# Reading a nanobody interface with an EVE domain-containing protein

The target is an EVE domain-containing protein from Chloroflexota, possibly a single domain of it. The site combines a helical surface of hydrophobic and charged residues with neighboring loops.

Target sequence: MPSNFWMMVSNEENYRITKDRGFNLLGLKAQHRRKVQRITEGDRVLLYVSHMRKFVATATAMSSYFEAEEPIWVNEGSSGFPYHIKLKPGVILEDDQFIDANILAPRLEYVKRWNPEDWYMAFQGNLHLLPKNDFILIEEEMKKLHFGKEYVPADFTPARTRQRQRSGSRRKKTAQNQAEPAATS

Starting nanobody: EVQLVESGGGVVQPGRSLRLSCAASGFPIKMYHMHWVRQAPGKGLEWIGNIPYTGTTNYNPSLKSLVTISRDDSTNTLYLQMNSLRAEDTAIYYCARELFGSSVYNVYFDYWGKGTLVTVSS

Predicted starting complex, target first:
């Protein structure tokens, strides 16, 4: 079965609790029972902090849901978090690496029906099923920010001359030792 | 529509400092990964560093102590500060916009400017 790609919307306080525990457990509200039942081992999870409007982390579900009474997260209103899922951390951004979702929203399929200024309306609610390509796009940007801090490219790939990927006046870059970067047909 | 225009190059004595500018138009630089690259005479391109849209800069380790990248979102301008210049810093300096979707290991630029020449000589 192909994995599903989920977005969990959290407030900052509960995100910090999840982070401080090592991203090993996800708490889910009773009102999302039908979606929670669809989550299985191997599914991917994107964490989004609603007040900040930031993408902050990814993880992998390591179990289906189970019921638990331990009061780990702070309730929002009268709802607790009776459903738990074990997690394995994926990409965990540092605070200065958090991605403002406004930057990525114009590129996401999930928000296409909304005016550009209203993309955040698509993220109302705590649990969303995302298109695979949206999840991949967001996680690849996270990897770039997180690992780019530690992994400076030693070489730039030369611009390809066989086929353009974009129209217009785009210039290609050559990573070769002495050539000017201008020679594209 | 998209344009990047480097300026601030010229002849400078060794040991001095120089700040280069890159005026961007047609897009907000705060929404992209922006880079500085240089090409010394007879040599290939050398990556200097970048500033991601998050603002936290990354540098080529061989240049890290000598350069600082910043940007001014209100003027849509990218900067490169270079200190303790030496003859080997003589190059054409380019700013470039990263093609969205590039990986950390394969950086592609969809726009960059004509460059500004820096000559370091006594």
């Amino acid at each position: 079965m192909p994995s599903n790609f989920w977005m969990m919307v959290s407030n900052e306080e509960n995100y910090r609790i999840t982070k401080d525990r090592g991203f090993n457990l996800l708490g889910l509200k009773a009102q999302h029972r039908r979606k929670v039942q669809r989550i299985t081992e191997g599914d991917r999870v994107l964490l989004y902090v609603s007040h900040m409007r930031k993408f902050v982390a990814t993880a992998t579900a390591m179990s289906s849901y189970f019921e638990a009474e331990e009061p780990i997260w702070v309730n929002e209103g009268s709802s607790g978090f009776p459903y738990h899922i074990k997690l394995k951390p994926g990409v965990i951004l540092e605070d200065d690496q958090f991605i403002d979702a406004n930057i990525l929203a114009p590129r996401l399929e999930y928000v296409k029906r909304w005016n550009p200024e209203d993309w955040y309306m698509a993220f109302q609610g705590n649990l969303h099923l995302l298109p695979k390509n949206d999840f991949i796009l967001i996680e690849e940007e996270m990897k770039k920010l997180h690992f780019g801090k530690e992994y400076v490219p030693a070489d730039f790939t030369p611009a390809r001359t066989r086929q353009r990927q974009r129209s217009g006046s785009r210039r290609k870059k050559t990573a070769q030792n002495q050539a000017e970067p201008a020679a594209t047909s | 529509e998209v344009q990047l225009v480097e300026s601030g190059g010229g002849v400078v004595q060794p040991g001095r400092s120089l700040r280069l500018s890159c005026a961007a138009s047609g897009f907000p630089i705060k929404m992209y990964h922006m880079h500085w690259v240089r090409q010394a005479p007879g040599k290939g391109l050398e990556w200097i560093g970048n500033i991601p849209y998050t603002g936290t800069t990354n540098y080529n380790p061989s240049l890290k102590s000598l350069v600082t990248i910043s940007r001014d979102d209100s003027t849509n301008t990218l900067y490169l500060q270079m200190n303790s210049l030496r003859a080997e810093d003589t190059a054409i300096y380019y700013c470039a916009r990263e093609l969205f979707g590039s990986s950390v290991y394969n950086v592609y630029f969809d726009y960059w400017g004509k460059g500004t020449l820096v000559t370091v000589s006594s």

All structures and binding changes here are computed from predicted interfaces, not measured. Residues are numbered sequentially along each chain, without an antibody scheme.

At the start, the binder's three CDR loops meet the helical surface around target I103, R107, E141, K144 and L145, while its framework and part of CDR3 meet target F156 in a loop. Each trial is compared with the parent sequence, meaning the best design so far.

## 1. N58R+Y108Q

Q: What happens with N58R+Y108Q, which changes CDR2 and CDR3 together?

A: The variant is predicted to bind better and becomes the parent sequence. Binder N58 only grazes target G148 and K149, whereas the longer arginine rests against G148 and Y151. Binder Q108 loosens the contact tyrosine had with target T157, and in the shifted pose binder V104 reaches target Y151. Arginine's reach may help, but neither edit can be credited alone.

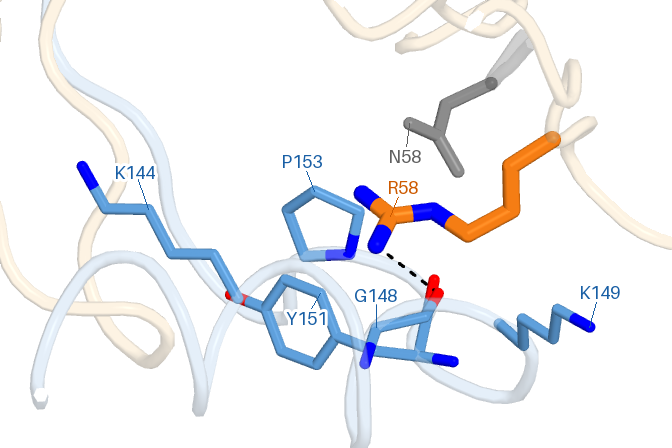
N58R beside target G148, K149 and Y151, with the old side chain gray, the new one orange and target residues blue. The close-ups each come from a single predicted structure, whose polar contacts are dashed; the text goes by what most predictions agree on, which may be fewer bonds.

## 2. F100P

Q: What does F100P do by replacing an aromatic ring in CDR3 with proline?

A: Predicted binding stays about level, and the parent sequence stands. Binder F100 touches target L104, R107 and E141, while proline keeps only R107. Binder G101, S102 and V107 gain hydrogen bonds as the pose shifts, which may offset the lost packing.

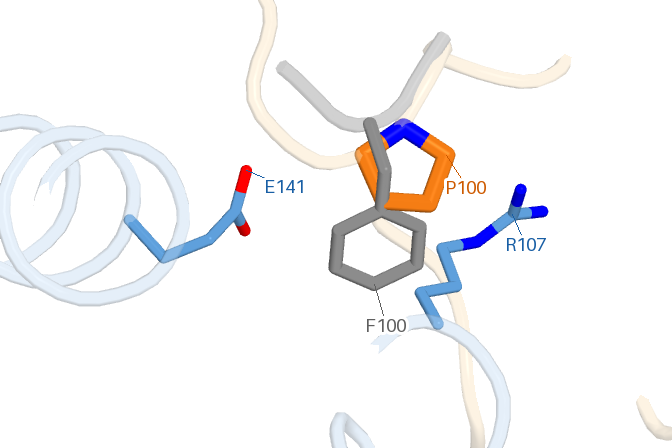
F100P near target R107 and E141, with the old binder laid onto the new pose.

## 3. F109S

Q: How does F109S, a small polar substitution late in CDR3, fare?

A: The calculation shows no real preference, so the edit is not kept. Serine still touches target F156 and retains the backbone hydrogen bonds to T157 and A159, which need no particular side chain. Binder H35 and A96 also settle against F156, perhaps compensating for the missing ring.

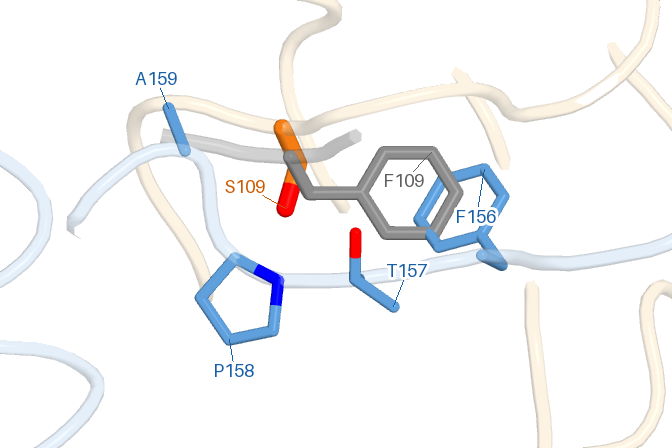
F109S with target F156, T157, P158 and A159.

## 4. F109M

Q: And F109M, with a flexible hydrophobic side chain?

A: The modelled interface is about as good, and F109 stays. Methionine maintains contact with target F156, though the backbone bonds to T157 and A159 disappear and binder V104 leaves target Y151. Apparently neither the ring nor those bonds are essential.

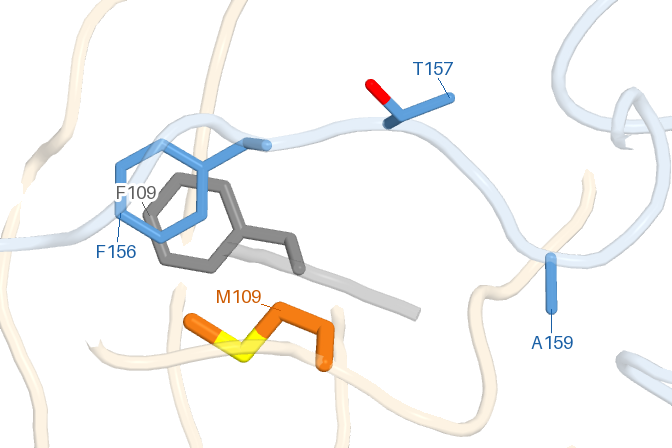
F109M beside target F156, T157 and A159.

## 5. Y53S

Q: What follows from Y53S in CDR2?

A: This is expected to be a far weaker binder and is set aside. Binder Y53 lies against target I103, E141 and L145 and hydrogen bonds to E141. Serine merely brushes I103, and neighboring binder P52 loses target L145. Serine also has a hydroxyl, but seems too short to deliver it or to cover the hydrophobic patch.

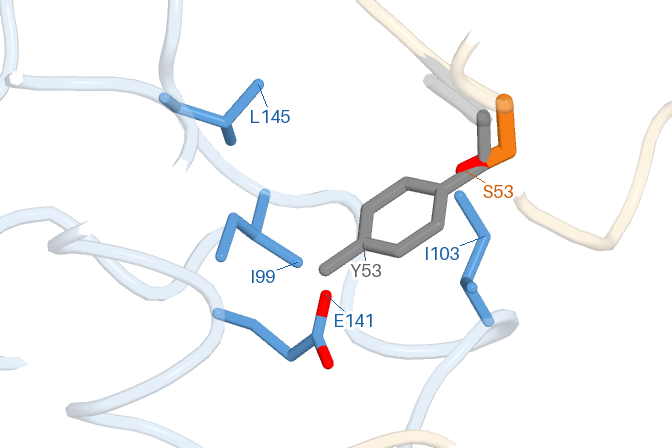
Y53S among target I99, I103, E141 and L145.

## 6. Y53E+F109E

Q: Suppose both aromatic residues become acidic, as in Y53E+F109E?

A: The calculation strongly disfavors the pair, and it is dropped. No reliable pose emerges, so the new contacts are unknown. Replacing binder Y53 with a negative charge near target E141 could cause repulsion, and charge may also suit target F156 poorly, but the two effects cannot be separated.

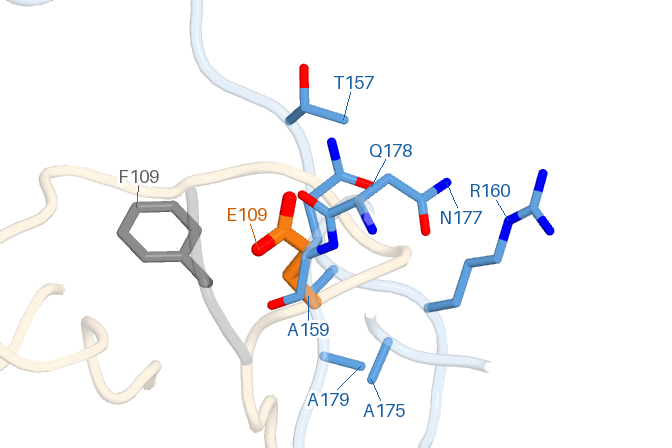
F109E near target T157, A159 and R160, with the variant laid onto the earlier design's pose.

## 7. M31V+Y53F

Q: M31V+Y53F shortens a CDR1 side chain and removes the tyrosine hydroxyl. What results?

A: The modelled interface deteriorates, and neither edit is kept. Binder V31 touches target I103, as methionine does. Binder F53 covers target I99, I103 and L145 but loses both its packing and its hydrogen bond with E141. The missing hydroxyl is a plausible cause, although M31V may contribute.

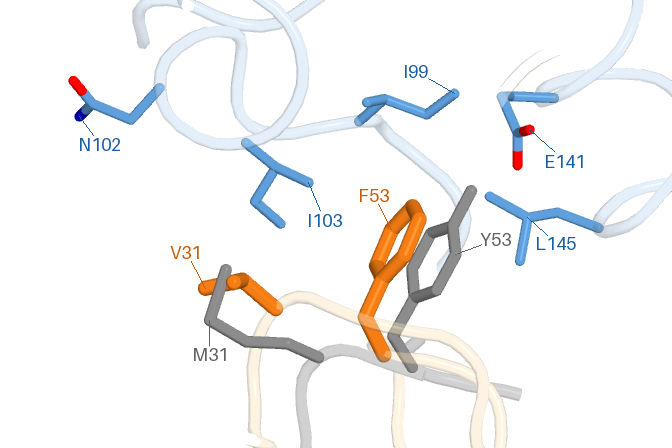
M31V+Y53F with target I99, I103, E141 and L145.

## 8. S102Q

Q: What does the longer polar side chain of S102Q do in CDR3?

A: Expected binding hardly changes, so serine remains. Either residue hydrogen bonds to target K144 through its backbone, which probably explains why this swap matters little.

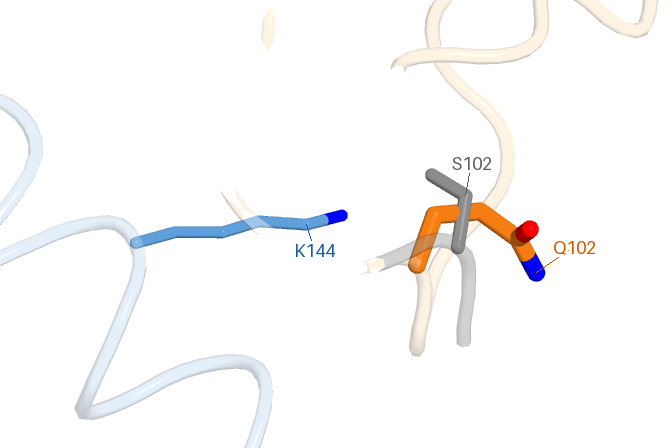
S102Q beside target K144, with the old binder laid onto the new pose.

## 9. F100I

Q: How does a branched aliphatic residue fare in CDR3, with F100I?

A: The calculation favors it, and it joins the parent sequence. Isoleucine retains target R107 and E141 while giving up L104. Binder G101 gains a backbone hydrogen bond to target E141 and binder S102 a side-chain bond to target K144, though binder F109 loses its bond to target A159. Proline brought the same G101 and S102 bonds without benefit, so they are not the whole explanation. Isoleucine may permit them while preserving more packing.

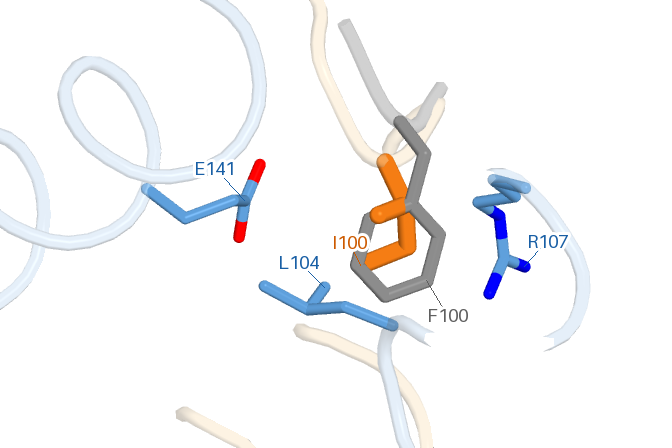
F100I near target L104, R107 and E141, with the old binder laid onto the new pose.

## 10. Y53Q+S102E

Q: What about Y53Q+S102E, an amide in CDR2 and an acid in CDR3?

A: By the model, this variant is far less likely to bind, and it is discarded. Its pose is too uncertain to interpret. The edits remove binder Y53's ring and hydroxyl, along with the serine that bonds to target K144. Given Y53S, losing tyrosine may be enough, but glutamate's share is unknown.

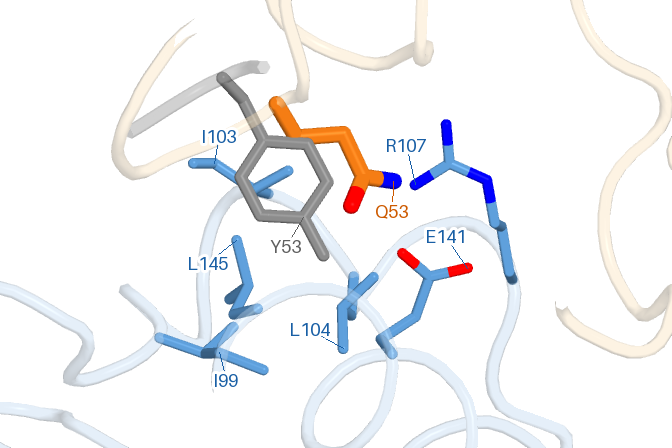
Y53Q among target I99, I103, E141 and L145.

## 11. G101A

Q: G101A adds a single methyl group to CDR3. What is its effect?

A: Predicted binding is much worse, so glycine stays. Alanine keeps the backbone bond to target E141 and adds contact with L137. However, the pose shifts, and hydrogen bonds vanish between binder R58 and target L145's backbone, and between binder E98 and target Y151. The loop may need glycine's small size or unusual backbone freedom.

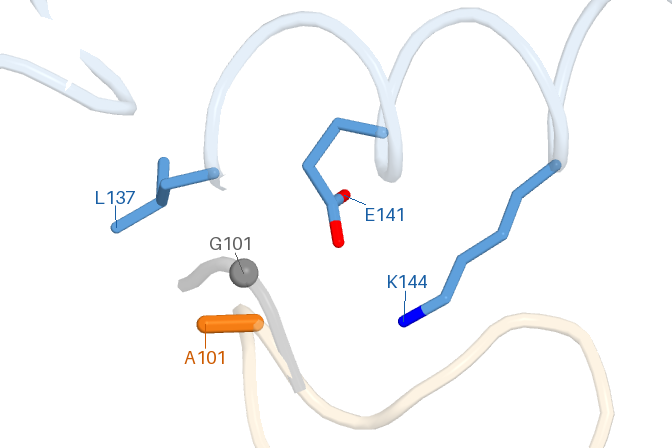
G101A beside target L137, E141 and K144.

## 12. E98K+G101Y

Q: How does CDR3 respond to a charge reversal and an added ring, E98K+G101Y?

A: A much weaker binder is expected, and the parent sequence stands. The variant cannot be placed with confidence. In the parent, binder E98 forms a salt bridge with target K144 despite lying near the like-charged E141. Lysine would forfeit that bridge, and tyrosine may crowd the glycine position. Either could be responsible.

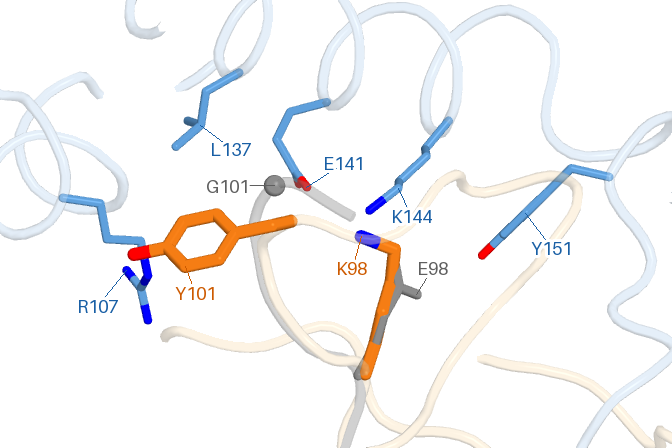
E98K+G101Y near target L137, E141, K144 and Y151, with the variant laid onto the earlier design's pose.

## 13. G101R

Q: What if G101R places a positive charge near target E141?

A: The modelled interface deteriorates sharply, and the edit is dropped. Arginine forms no salt bridge with E141. It leans against target L137, and the backbone bond to E141 is lost. New backbone bonds from binder M31 and V107 apparently cannot compensate. Together with alanine, this suggests that even a small side chain is unwelcome here.

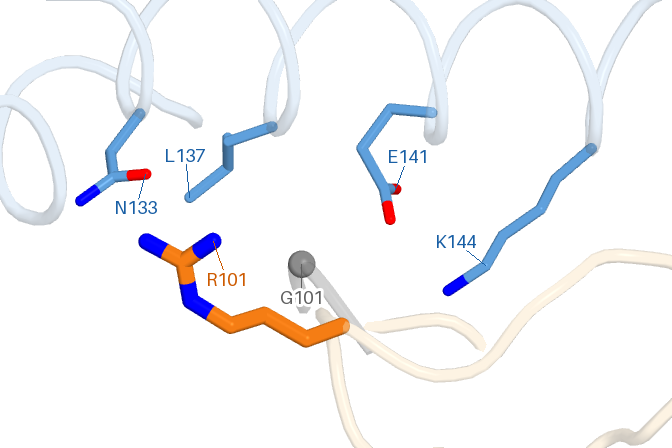
G101R with target N133, L137, E141 and K144.

## 14. Y53N

Q: How does Y53N, a short amide in CDR2, compare?

A: It is heavily disfavored by the calculation, so tyrosine remains. Binder Y53 spans target I99, I103 and L145 and bonds to E141, whereas asparagine reaches only I103. Binder E98 also loses its bond to target Y151. As with serine, polarity without reach or hydrophobic surface seems insufficient.

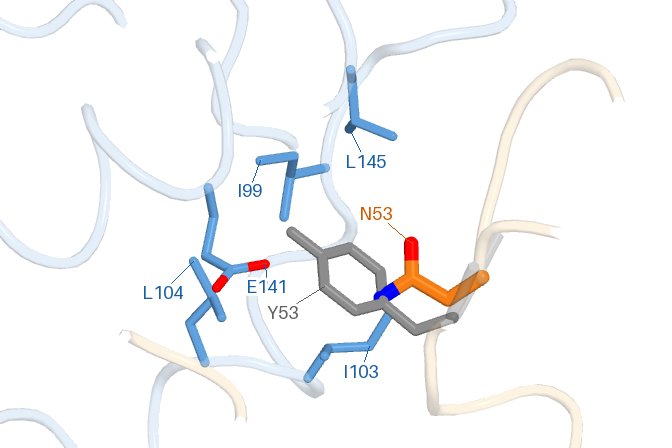
Y53N among target I99, I103, E141 and L145.

## 15. S102W

Q: What comes of adding a large ring to CDR3 through S102W?

A: The variant is predicted to bind worse and is not kept. The backbone bond to target K144 survives, but serine's side-chain bond goes. In the shifted pose, binder L99 gains a bond to K144, while binder E98 and V104 lose theirs to target Y151 and E140. Glutamine was tolerated in an earlier parent lacking the serine bond, so either that bond or tryptophan's bulk could matter.

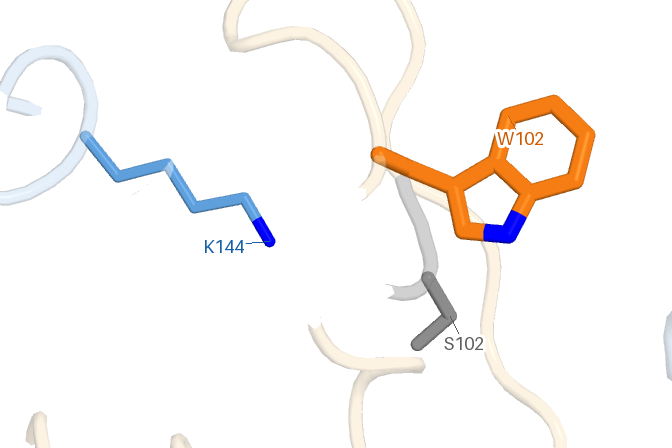
S102W beside target K144.

## 16. I100L

Q: I100L moves a side-chain branch in CDR3. What changes?

A: Very little changes in predicted binding, and isoleucine stays. Leucine keeps target R107 but loses E141, while binder framework residue L45 gains contact with target T157. Direct packing against E141 therefore seems dispensable at this position.

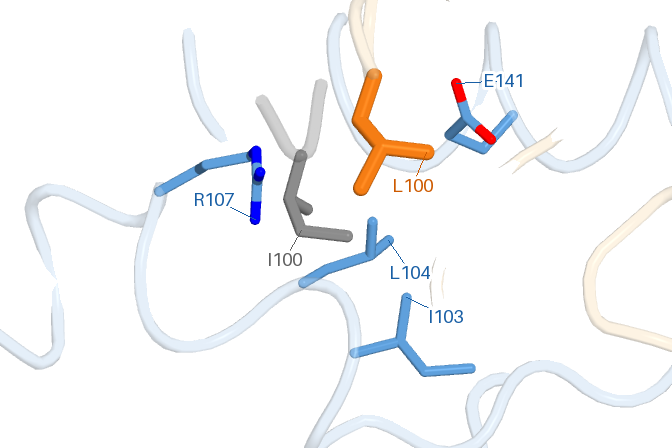
I100L with target I103, L104, R107 and E141.

## 17. N50D+Y105F

Q: Where does N50D+Y105F, in CDR2 and CDR3, leave the design?

A: It is about as likely to bind, by the model, and neither edit is carried forward. Binder N50 only skims target Y151, whereas D50 forms a salt bridge with target K149. Binder F105 grazes target E150 and V152, where tyrosine had no steady contact. The bridge may be offset because K149 now lies near positively charged binder R58, and binder W47 and P52 lose some packing.

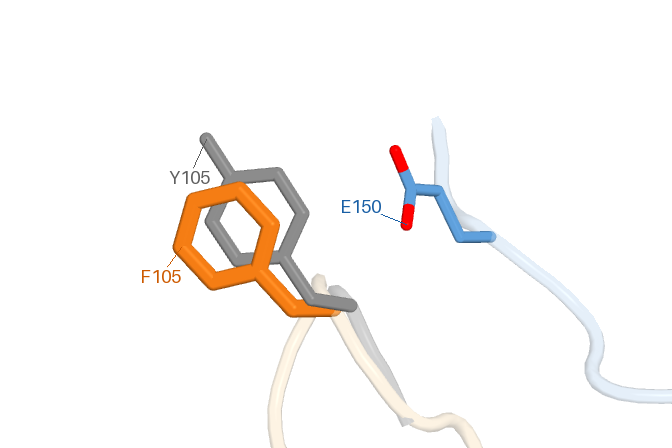
Y105F near target E150, with the old binder laid onto the new pose.

## 18. H33W

Q: What does H33W do by enlarging a ring in CDR1?

A: The result is expected to be a stronger binder, and the edit is kept. Like histidine, tryptophan hydrogen bonds to target E141, but it also lies against K144 and L145. Binder E98 loses its packing with K144 and its bond to target Y151, yet retains its salt bridge. The broader ring probably helps by covering nonpolar surface while still supplying a hydrogen-bond donor.

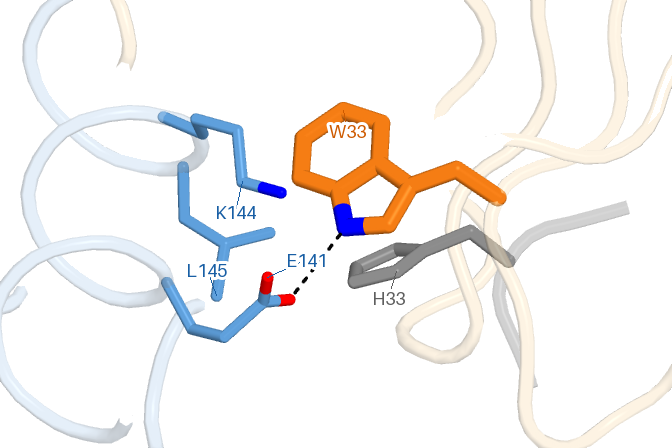
H33W beside target E141, K144 and L145.

## What this target wants from a binder

The best design of the series carries H33W+N58R+F100I+Y108Q. It is predicted to bind far better than the start, and its interface is modelled with confidence.

Final sequence: EVQLVESGGGVVQPGRSLRLSCAASGFPIKMYWMHWVRQAPGKGLEWIGNIPYTGTTRYNPSLKSLVTISRDDSTNTLYLQMNSLRAEDTAIYYCARELIGSSVYNVQFDYWGKGTLVTVSS

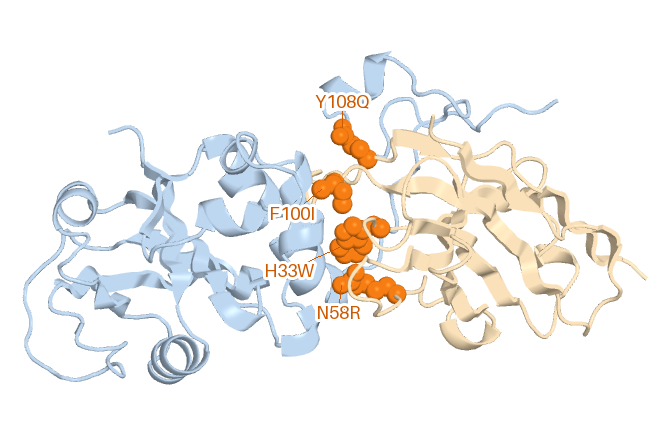
The whole final complex, with the target pale blue, the binder pale orange and side chains that differ from the start as orange spheres.

The predictions favor aromatic residues that both cover hydrophobic surface and hydrogen bond to target E141. Binder Y53 does this across target I99, I103 and L145, and binder W33 across target K144 and L145.

In CDR3, they favor a medium aliphatic residue at 100, glycine at 101 and a polar residue such as serine at 102, with E98 retained opposite target K144. R58 and Q108 are supported only as a pair. Binder position 109, beside target F156, is more forgiving and accepts serine or methionine.

The calculations argue against short polar replacements for binder Y53, side chains at 101 and tryptophan at 102. An added contact or salt bridge need not improve predicted binding, so weigh it against what the rest of the interface gives up.